The surface covered by this minibinder lay across helices, strands and loops of a SnoaL-like domain-containing protein from Streptosporangiales. It offered a mixture of aromatic and aliphatic side chains, polar groups and exposed backbone.

Target sequence: MDHQELADRSEITGLLARYTHAIDSGQWDLLDEVFSEDAVIDYSSSGGITGTRDEVKAWLAEVLVHWPARLHLIGAARIDFQDGEARVSAPFTDTLAPTREMVAAGTEGFLHGGGYYHHRLRRTPDGWRSVELVEEQTWRTVS

Starting binder, 73 residues: MTEEQEQLFAEKLFRLLVIAMEEKGLLKSEKEVEEVRRELIEGLEKDPSQKGQFRIMMKIVKKFEKRKREREQ

Structure prediction before any mutation:
Amino acid sequence: MDHQELADRSEITGLLARYTHAIDSGQWDLLDEVFSEDAVIDYSSSGGITGTRDEVKAWLAEVLVHWPARLHLIGAARIDFQDGEARVSAPFTDTLAPTREMVAAGTEGFLHGGGYYHHRLRRTPDGWRSVELVEEQTWRTVS
Amino acid sequence: MTEEQEQLFAEKLFRLLVIAMEEKGLLKSEKEVEEVRRELIEGLEKDPSQKGQFRIMMKIVKKFEKRKREREQ
Repeated sequence: MDHQELADRSEITGLLARYTHAIDSGQWDLLDEVFSEDAVIDYSSSGGITGTRDEVKAWLAEVLVHWPARLHLIGAARIDFQDGEARVSAPFTDTLAPTREMVAAGTEGFLHGGGYYHHRLRRTPDGWRSVELVEEQTWRTVS
Repeated sequence: MTEEQEQLFAEKLFRLLVIAMEEKGLLKSEKEVEEVRRELIEGLEKDPSQKGQFRIMMKIVKKFEKRKREREQ
């Protein structure tokens, strides 16, 4: 692995972390540092929408207000470089809860799931950006 | 999943949904809580997939959010 590829892999890993931070903290404008303006984001596998970055930002803000306790964990990603782009397959798990008090008390009532995030990324003057995200939700449960 | 496992899952999802809706002041009576149970169970019977689960929950929440806004106007 040459120096440039190592740097690119490091930057892409940071992009995946920015995504989860934006979602978990409810700072939707941080998604502008993850996705290009014309990105297509497809959450349909879990019952969400498919839309542009800004459509999805509005949708996430509307939906996730009901789940203020949030944690997304992304595992080690497969990153393949091809034709000046990068394709990412990253496993994830997430946990959502309707109150932080329930989490602190250790009571039941978590929406928990997992699957894969599939990205197509391009390098821009401001760094790597995702131009396509497809969520592949493979399981969900209530604990 | 067995029929018993499906029923248990639906009950857990129902309880979680009610908690989320109560935190937002969306439920005013036990009659409304039973309305949520009925709609959730019916929706899950039509589409038990993960896609269907989320869609029925959000449909119910949006219905009650609209009802609340109309009462406050």

The binder's first helix ran from target Val142 past Leu111, Trp67 and Pro98 to His66. Its third helix reached from target Arg140 over Gly47 and Val63 to the same histidine. All structures and binding outcomes described here were computed rather than measured. Each mutation was made in the best design so far and carried forward only if it improved predicted binding.

Grafting Leu16Tyr onto the starting design loosened its predicted grip on the target. The leucine, in the first helix, had nestled among target Trp67, Pro98, Gly109, Leu111 and Val142. The mutant could not be placed reliably, so its contacts were unknown, but a rigid ring with a hydroxyl may have fitted this largely nonpolar site poorly.

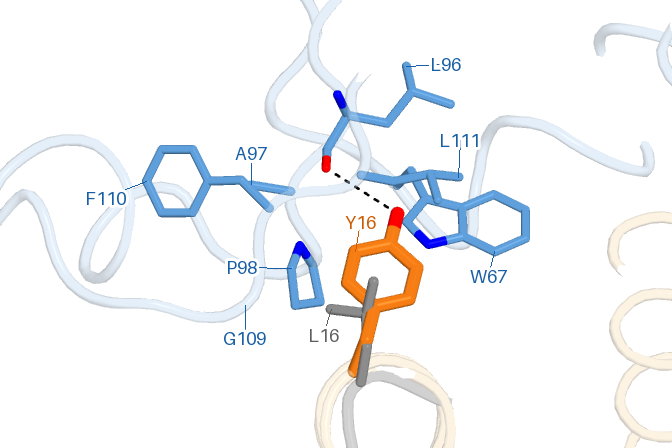
Leu16Tyr, with the old side chain gray, the new one orange, and target residues including Trp67, Pro98 and Leu111 blue. The close-ups each come from a single predicted structure, whose polar contacts are dashed; only those that persist from model to model count as bonds in the text.

The binder bearing Leu16Met was predicted to stick about as well as the starting design. Methionine kept all of leucine's partners except target Val142, while binder Ala20 gained contact with target Pro98, and binder Phe54 and Met58 with target Trp67. A flexible nonpolar chain apparently served here without advantage, and leucine stayed.

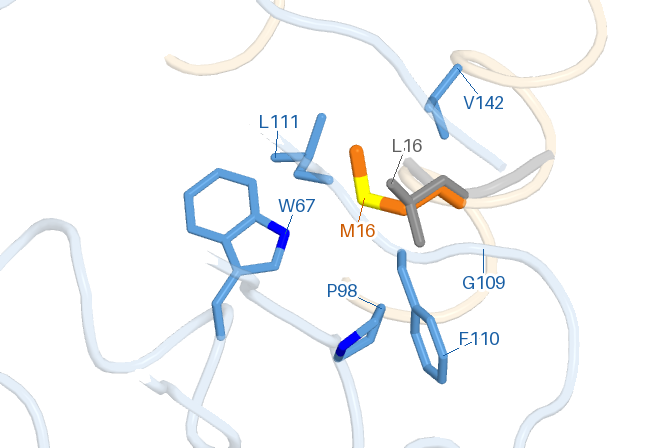
Leu16Met among target Trp67, Pro98, Leu111 and Val142.

Of the starting design and the Glu65Tyr mutant, the better predicted binder was the starting design. The glutamate, in the third helix, had formed a hydrogen bond with target His66. Tyrosine may have been unable to replace that interaction, although the modelled complex was too uncertain to tell.

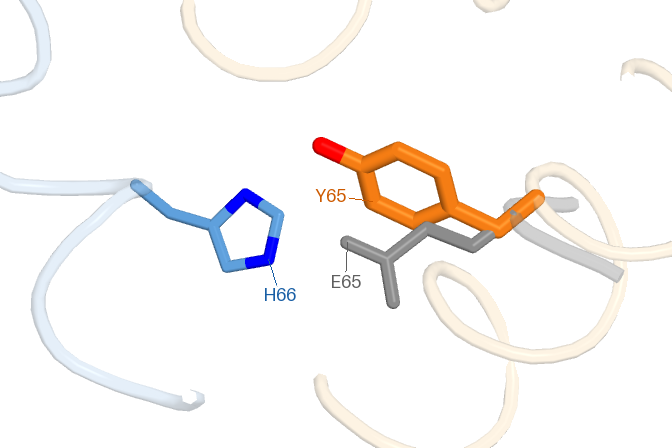
Glu65Tyr beside target His66.

Engineered into the starting design, Phe9His tightened predicted binding and was kept. In the first helix, phenylalanine had touched target Thr141 and Val142, whereas histidine touched only Val142. Binder Lys51 also shifted from target Gly47 to Ser46. A smaller, more polar ring may have suited this edge of the interface, but the contacts did not clearly explain the gain.

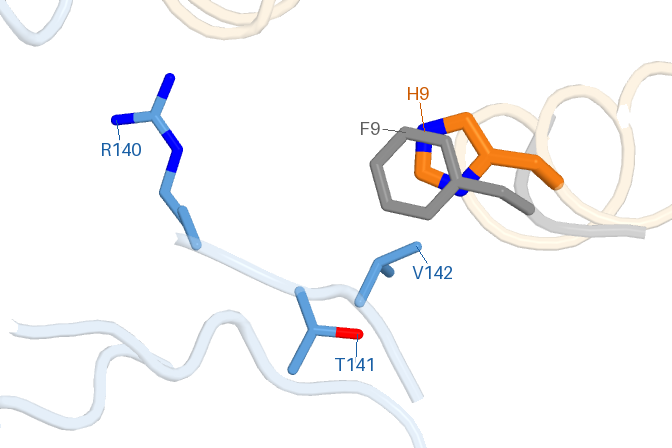
Phe9His beside target Arg140, Thr141 and Val142.

Introducing Phe54Met into the best design so far left its predicted grip about the same. The ring, in the third helix, had lain against target Gly47, Val63 and Arg140, while methionine met Ser46 and Gly47. Adjustments nearby, including a contact between binder Met58 and target Trp59, may have compensated. Phenylalanine was retained.

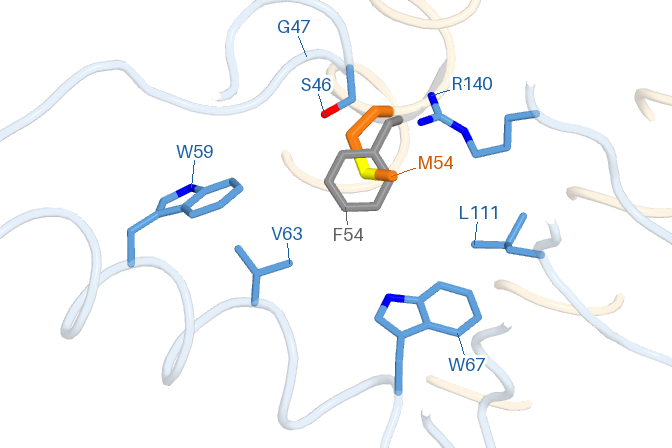
Phe54Met near target Ser46, Gly47, Val63 and Arg140.

The binder bearing Leu13Phe was expected to stick less well than the best design so far. This first-helix leucine had rested on target Val142, and no dependable arrangement emerged for the mutant. The space beside the target strand may have been too tight for an aromatic ring.

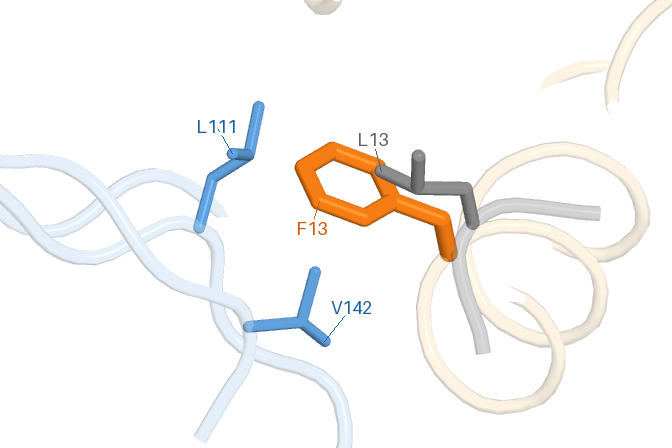
Leu13Phe near target Leu111 and Val142.

Between the best design so far and the Lys24His mutant, the prediction favored the mutant, which was carried forward. Both side chains reached from the first helix to touch target His66 and hydrogen-bond to the backbone of target Val65. Histidine gave up packing against that valine, and binder Met58 gained contact with target Trp59. Perhaps the less flexible histidine made the same bond at a lower cost in conformational freedom.

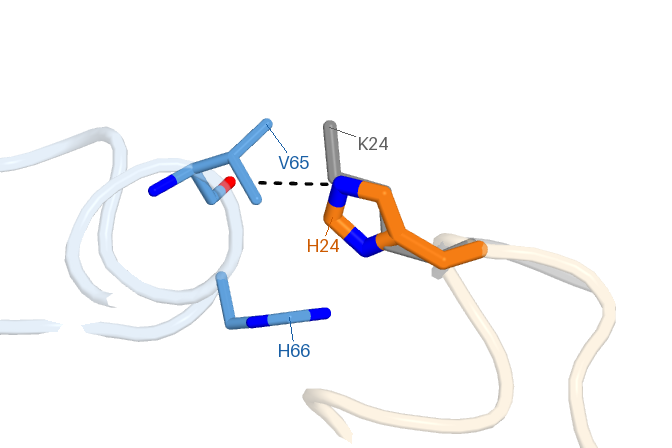
Lys24His beside target Val65 and His66.

Built into the best design so far, Lys51Ala strengthened computed binding and was adopted. Lysine had extended from the third helix to target Ser45 and Ser46, whereas alanine touched only Ser46. Binder Phe54 and Met58 now both reached target Trp67, the methionine leaving target Trp59. Removing bulk plausibly let the helix settle more favorably.

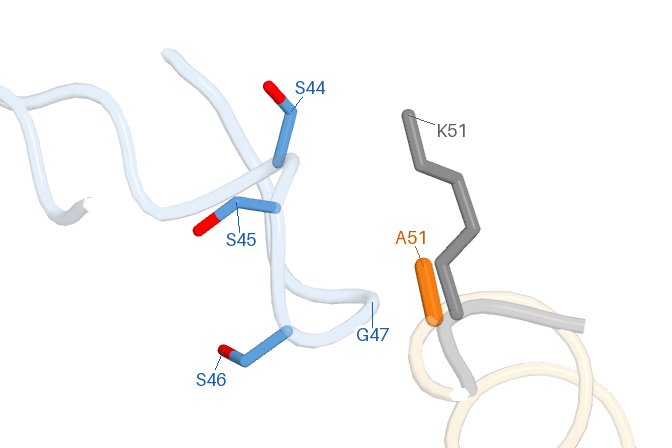
Lys51Ala beside target Ser44, Ser45, Ser46 and Gly47.

Grafting His24Asn onto the best design so far left its modelled grip essentially unchanged. Asparagine stayed against target His66 and hydrogen-bonded to it instead of to the backbone of target Val65, while binder Phe54 lost target Trp67. One polar interaction seemed to substitute for another, and histidine remained.

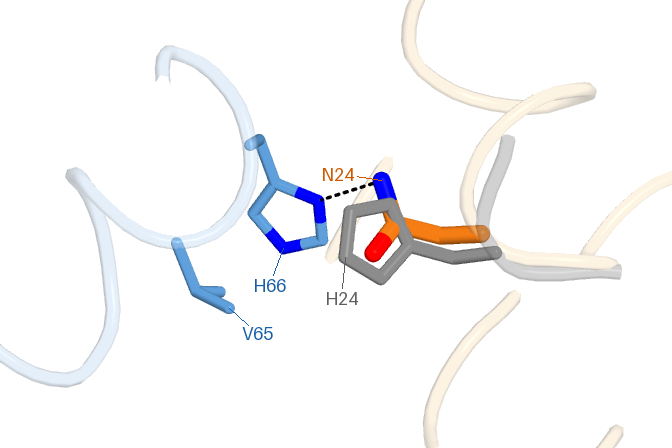
His24Asn beside target Val65 and His66.

The binder carrying Glu65Gln was predicted to stick worse than the best design so far. Glutamine preserved the hydrogen bond and packing with target His66 and removed a negative charge near target Glu62. However, binder Phe54 traded target Trp67 for Ser46 and Trp59, and binder Met57 lost target Leu111. Taken with the tyrosine mutant, this suggested that a carboxylate was the better partner for the target histidine despite the nearby repulsion.

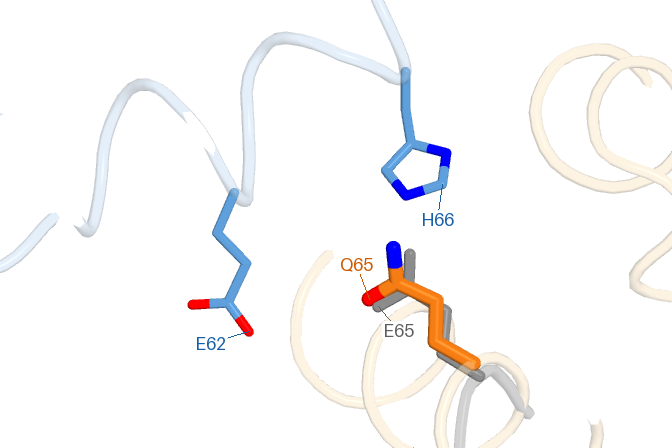
Glu65Gln near target Glu62 and His66.

Of the best design so far and the Ala20Ile mutant, the stronger predicted binder was the mutant, and it was kept. Alanine, in the first helix, had only grazed target His66 and Pro98; isoleucine pressed against both and against Trp67. Binder Met57 moved from target Leu111 to Trp67. Filling this gap with nonpolar surface apparently outweighed losses elsewhere, including the bond from binder His24 to the target backbone.

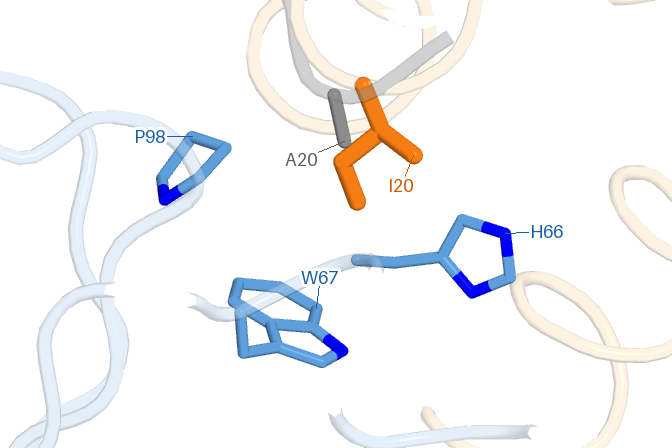
Ala20Ile among target His66, Trp67 and Pro98.

Engineered into the best design so far, Gln50Pro roughly preserved predicted binding and was not adopted. Proline, in the third helix, lost glutamine's contact with target Trp139 and its side-chain hydrogen bond to the backbone of target Arg140. Packing against that arginine and a bond to it from the binder's own backbone survived, which may have sufficed, even though binder Arg15 lost a salt bridge to target Glu108.

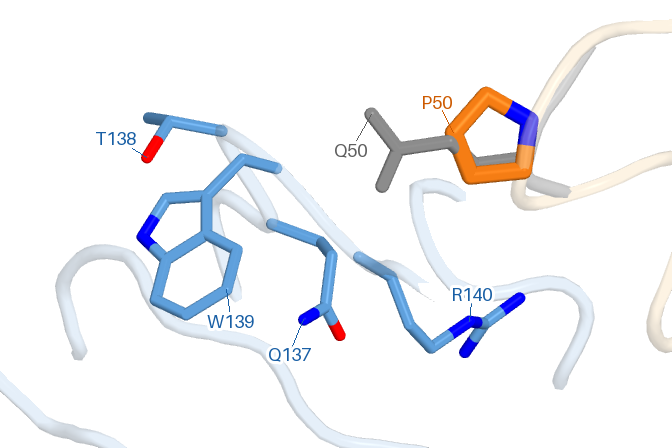
Gln50Pro beside target Thr138, Trp139 and Arg140.

Placing Met58Asn in the best design so far made little difference to its predicted grip, so methionine stayed. This third-helix residue had touched target Val63 and Trp67. Asparagine kept only Val63, while binder Phe54 gained target Ser46. Contact with the tryptophan thus appeared dispensable at this position.

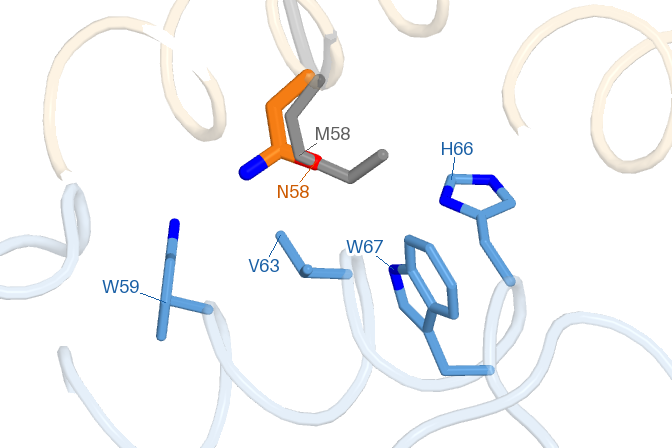
Met58Asn near target Val63 and Trp67.

The binder bearing Met57Asp was predicted to stick far worse than the best design so far. Aspartate exchanged methionine's packing against target Trp67 for a salt bridge with target Arg140. Its third-helix neighbor Met58 also lost the tryptophan, and binder Leu16 lost target Phe110. The ion pair probably could not repay both the lost packing and the cost of stripping water from a carboxylate.

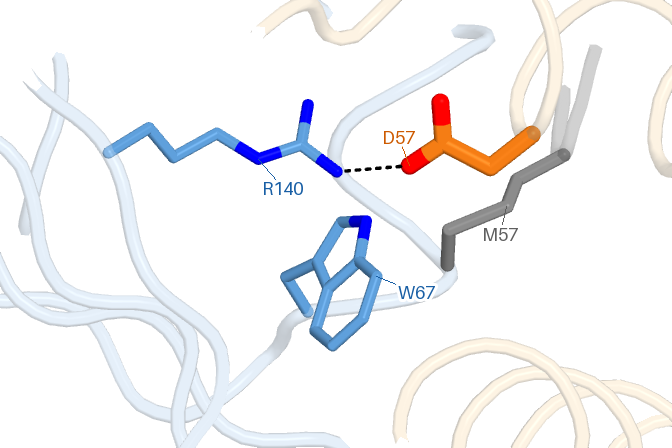
Met57Asp near target Trp67 and Arg140.

Between the best design so far and the Met58Leu mutant, the better computed binder was the existing design. Like asparagine, leucine kept target Val63 and lost Trp67, so that loss alone could not explain the decline. Here, however, binder Phe54 also lost target Val63, and binder Leu16 lost target Phe110. Leucine's bulkier branched end may have disturbed the surrounding packing.

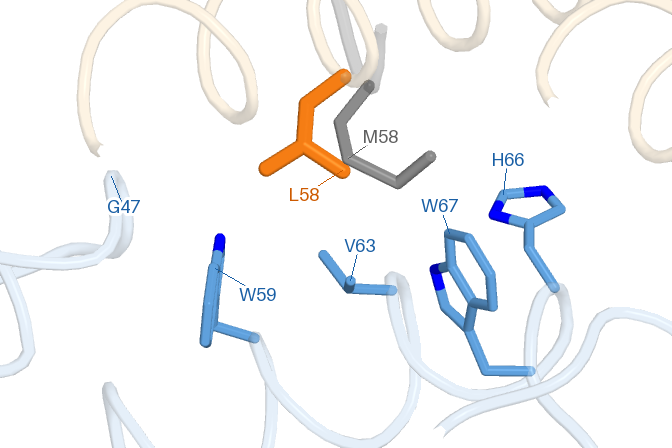
Met58Leu near target Trp59, Val63 and Trp67.

Built into the best design so far, Ile20Arg greatly weakened predicted binding. Arginine retained target Trp67 and Pro98, lost His66, and added a hydrogen bond to the backbone of target Gly109. Meanwhile, binder Leu16 came away from target Trp67, Pro98 and Phe110. The long, charged chain seemed to disrupt the nonpolar cluster that isoleucine had completed.

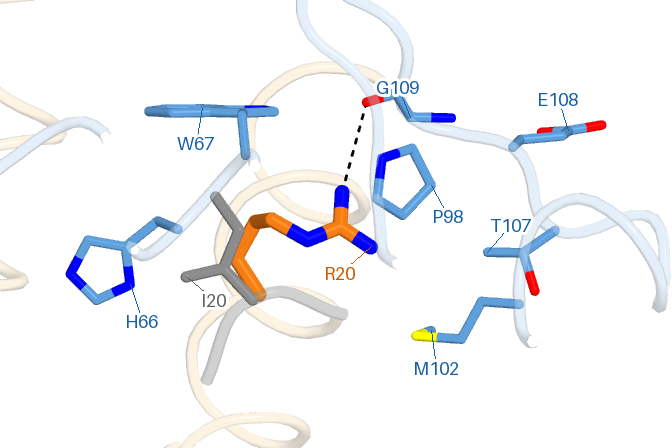
Ile20Arg among target His66, Trp67, Pro98 and Gly109.

Grafting Gln50Phe onto the best design so far left its expected grip much as it was, and glutamine stayed. The ring added target Thr138 to the contacts with Trp139 and Arg140 but lost the side-chain hydrogen bond. As with proline, the bond from the binder's backbone to target Arg140 persisted, suggesting that side-chain identity mattered little here.

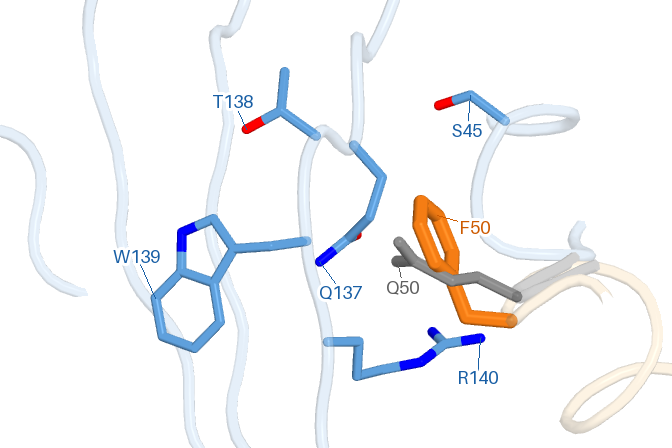
Gln50Phe beside target Thr138, Trp139 and Arg140.

The binder carrying Ala51Leu was predicted to hold the target far more weakly than the best design so far. Leucine touched target Ser45 and Gly47 as well as alanine's partner Ser46, while binder Leu16 lost target Phe110. Since alanine had also outperformed lysine, the added contacts probably reflected crowding.

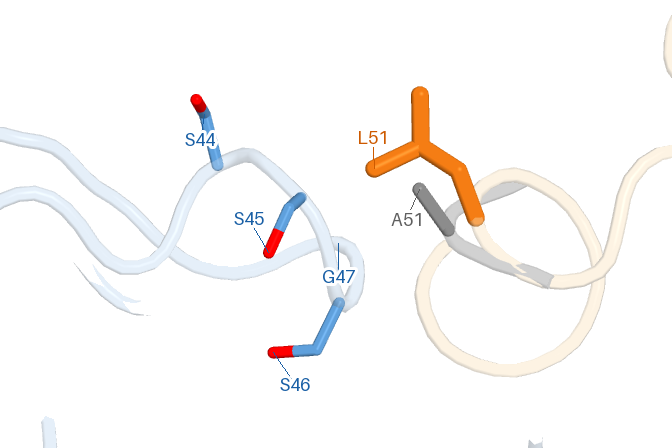
Ala51Leu beside target Ser45, Ser46 and Gly47.

The best design overall combined Phe9His, Ala20Ile, Lys24His and Lys51Ala. It was predicted to bind far better than the starting design, and its interface was modelled with confidence.

Final sequence: MTEEQEQLHAEKLFRLLVIIMEEHGLLKSEKEVEEVRRELIEGLEKDPSQAGQFRIMMKIVKKFEKRKREREQ

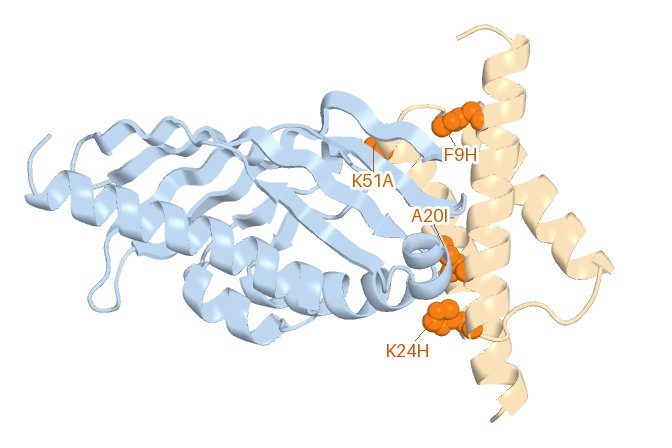
The final complex, with the target pale blue, the binder pale orange, and binder His9, Ile20, His24 and Ala51 as orange spheres.

The predictions favored a nonpolar center, with binder Leu16 and Ile20 against target Trp67 and Pro98, and binder Phe54, Met57 and Met58 gathered around the same tryptophan. Methionine was tolerated at binder positions 16 and 54, and asparagine at 58. Around this center, they favored a small residue at binder position 51, histidine at 9, histidine or asparagine at 24, and glutamate at 65 facing target His66. Binder position 50 accepted very different side chains, all of which kept its backbone bond to target Arg140.

The choices to avoid in the binder, by the same predictions, were aromatic rings at 13 and 16, bulk at 51, leucine at 58, loss of the carboxylate at 65, and charged residues at 20 and 57, even when these offered a new hydrogen bond or salt bridge.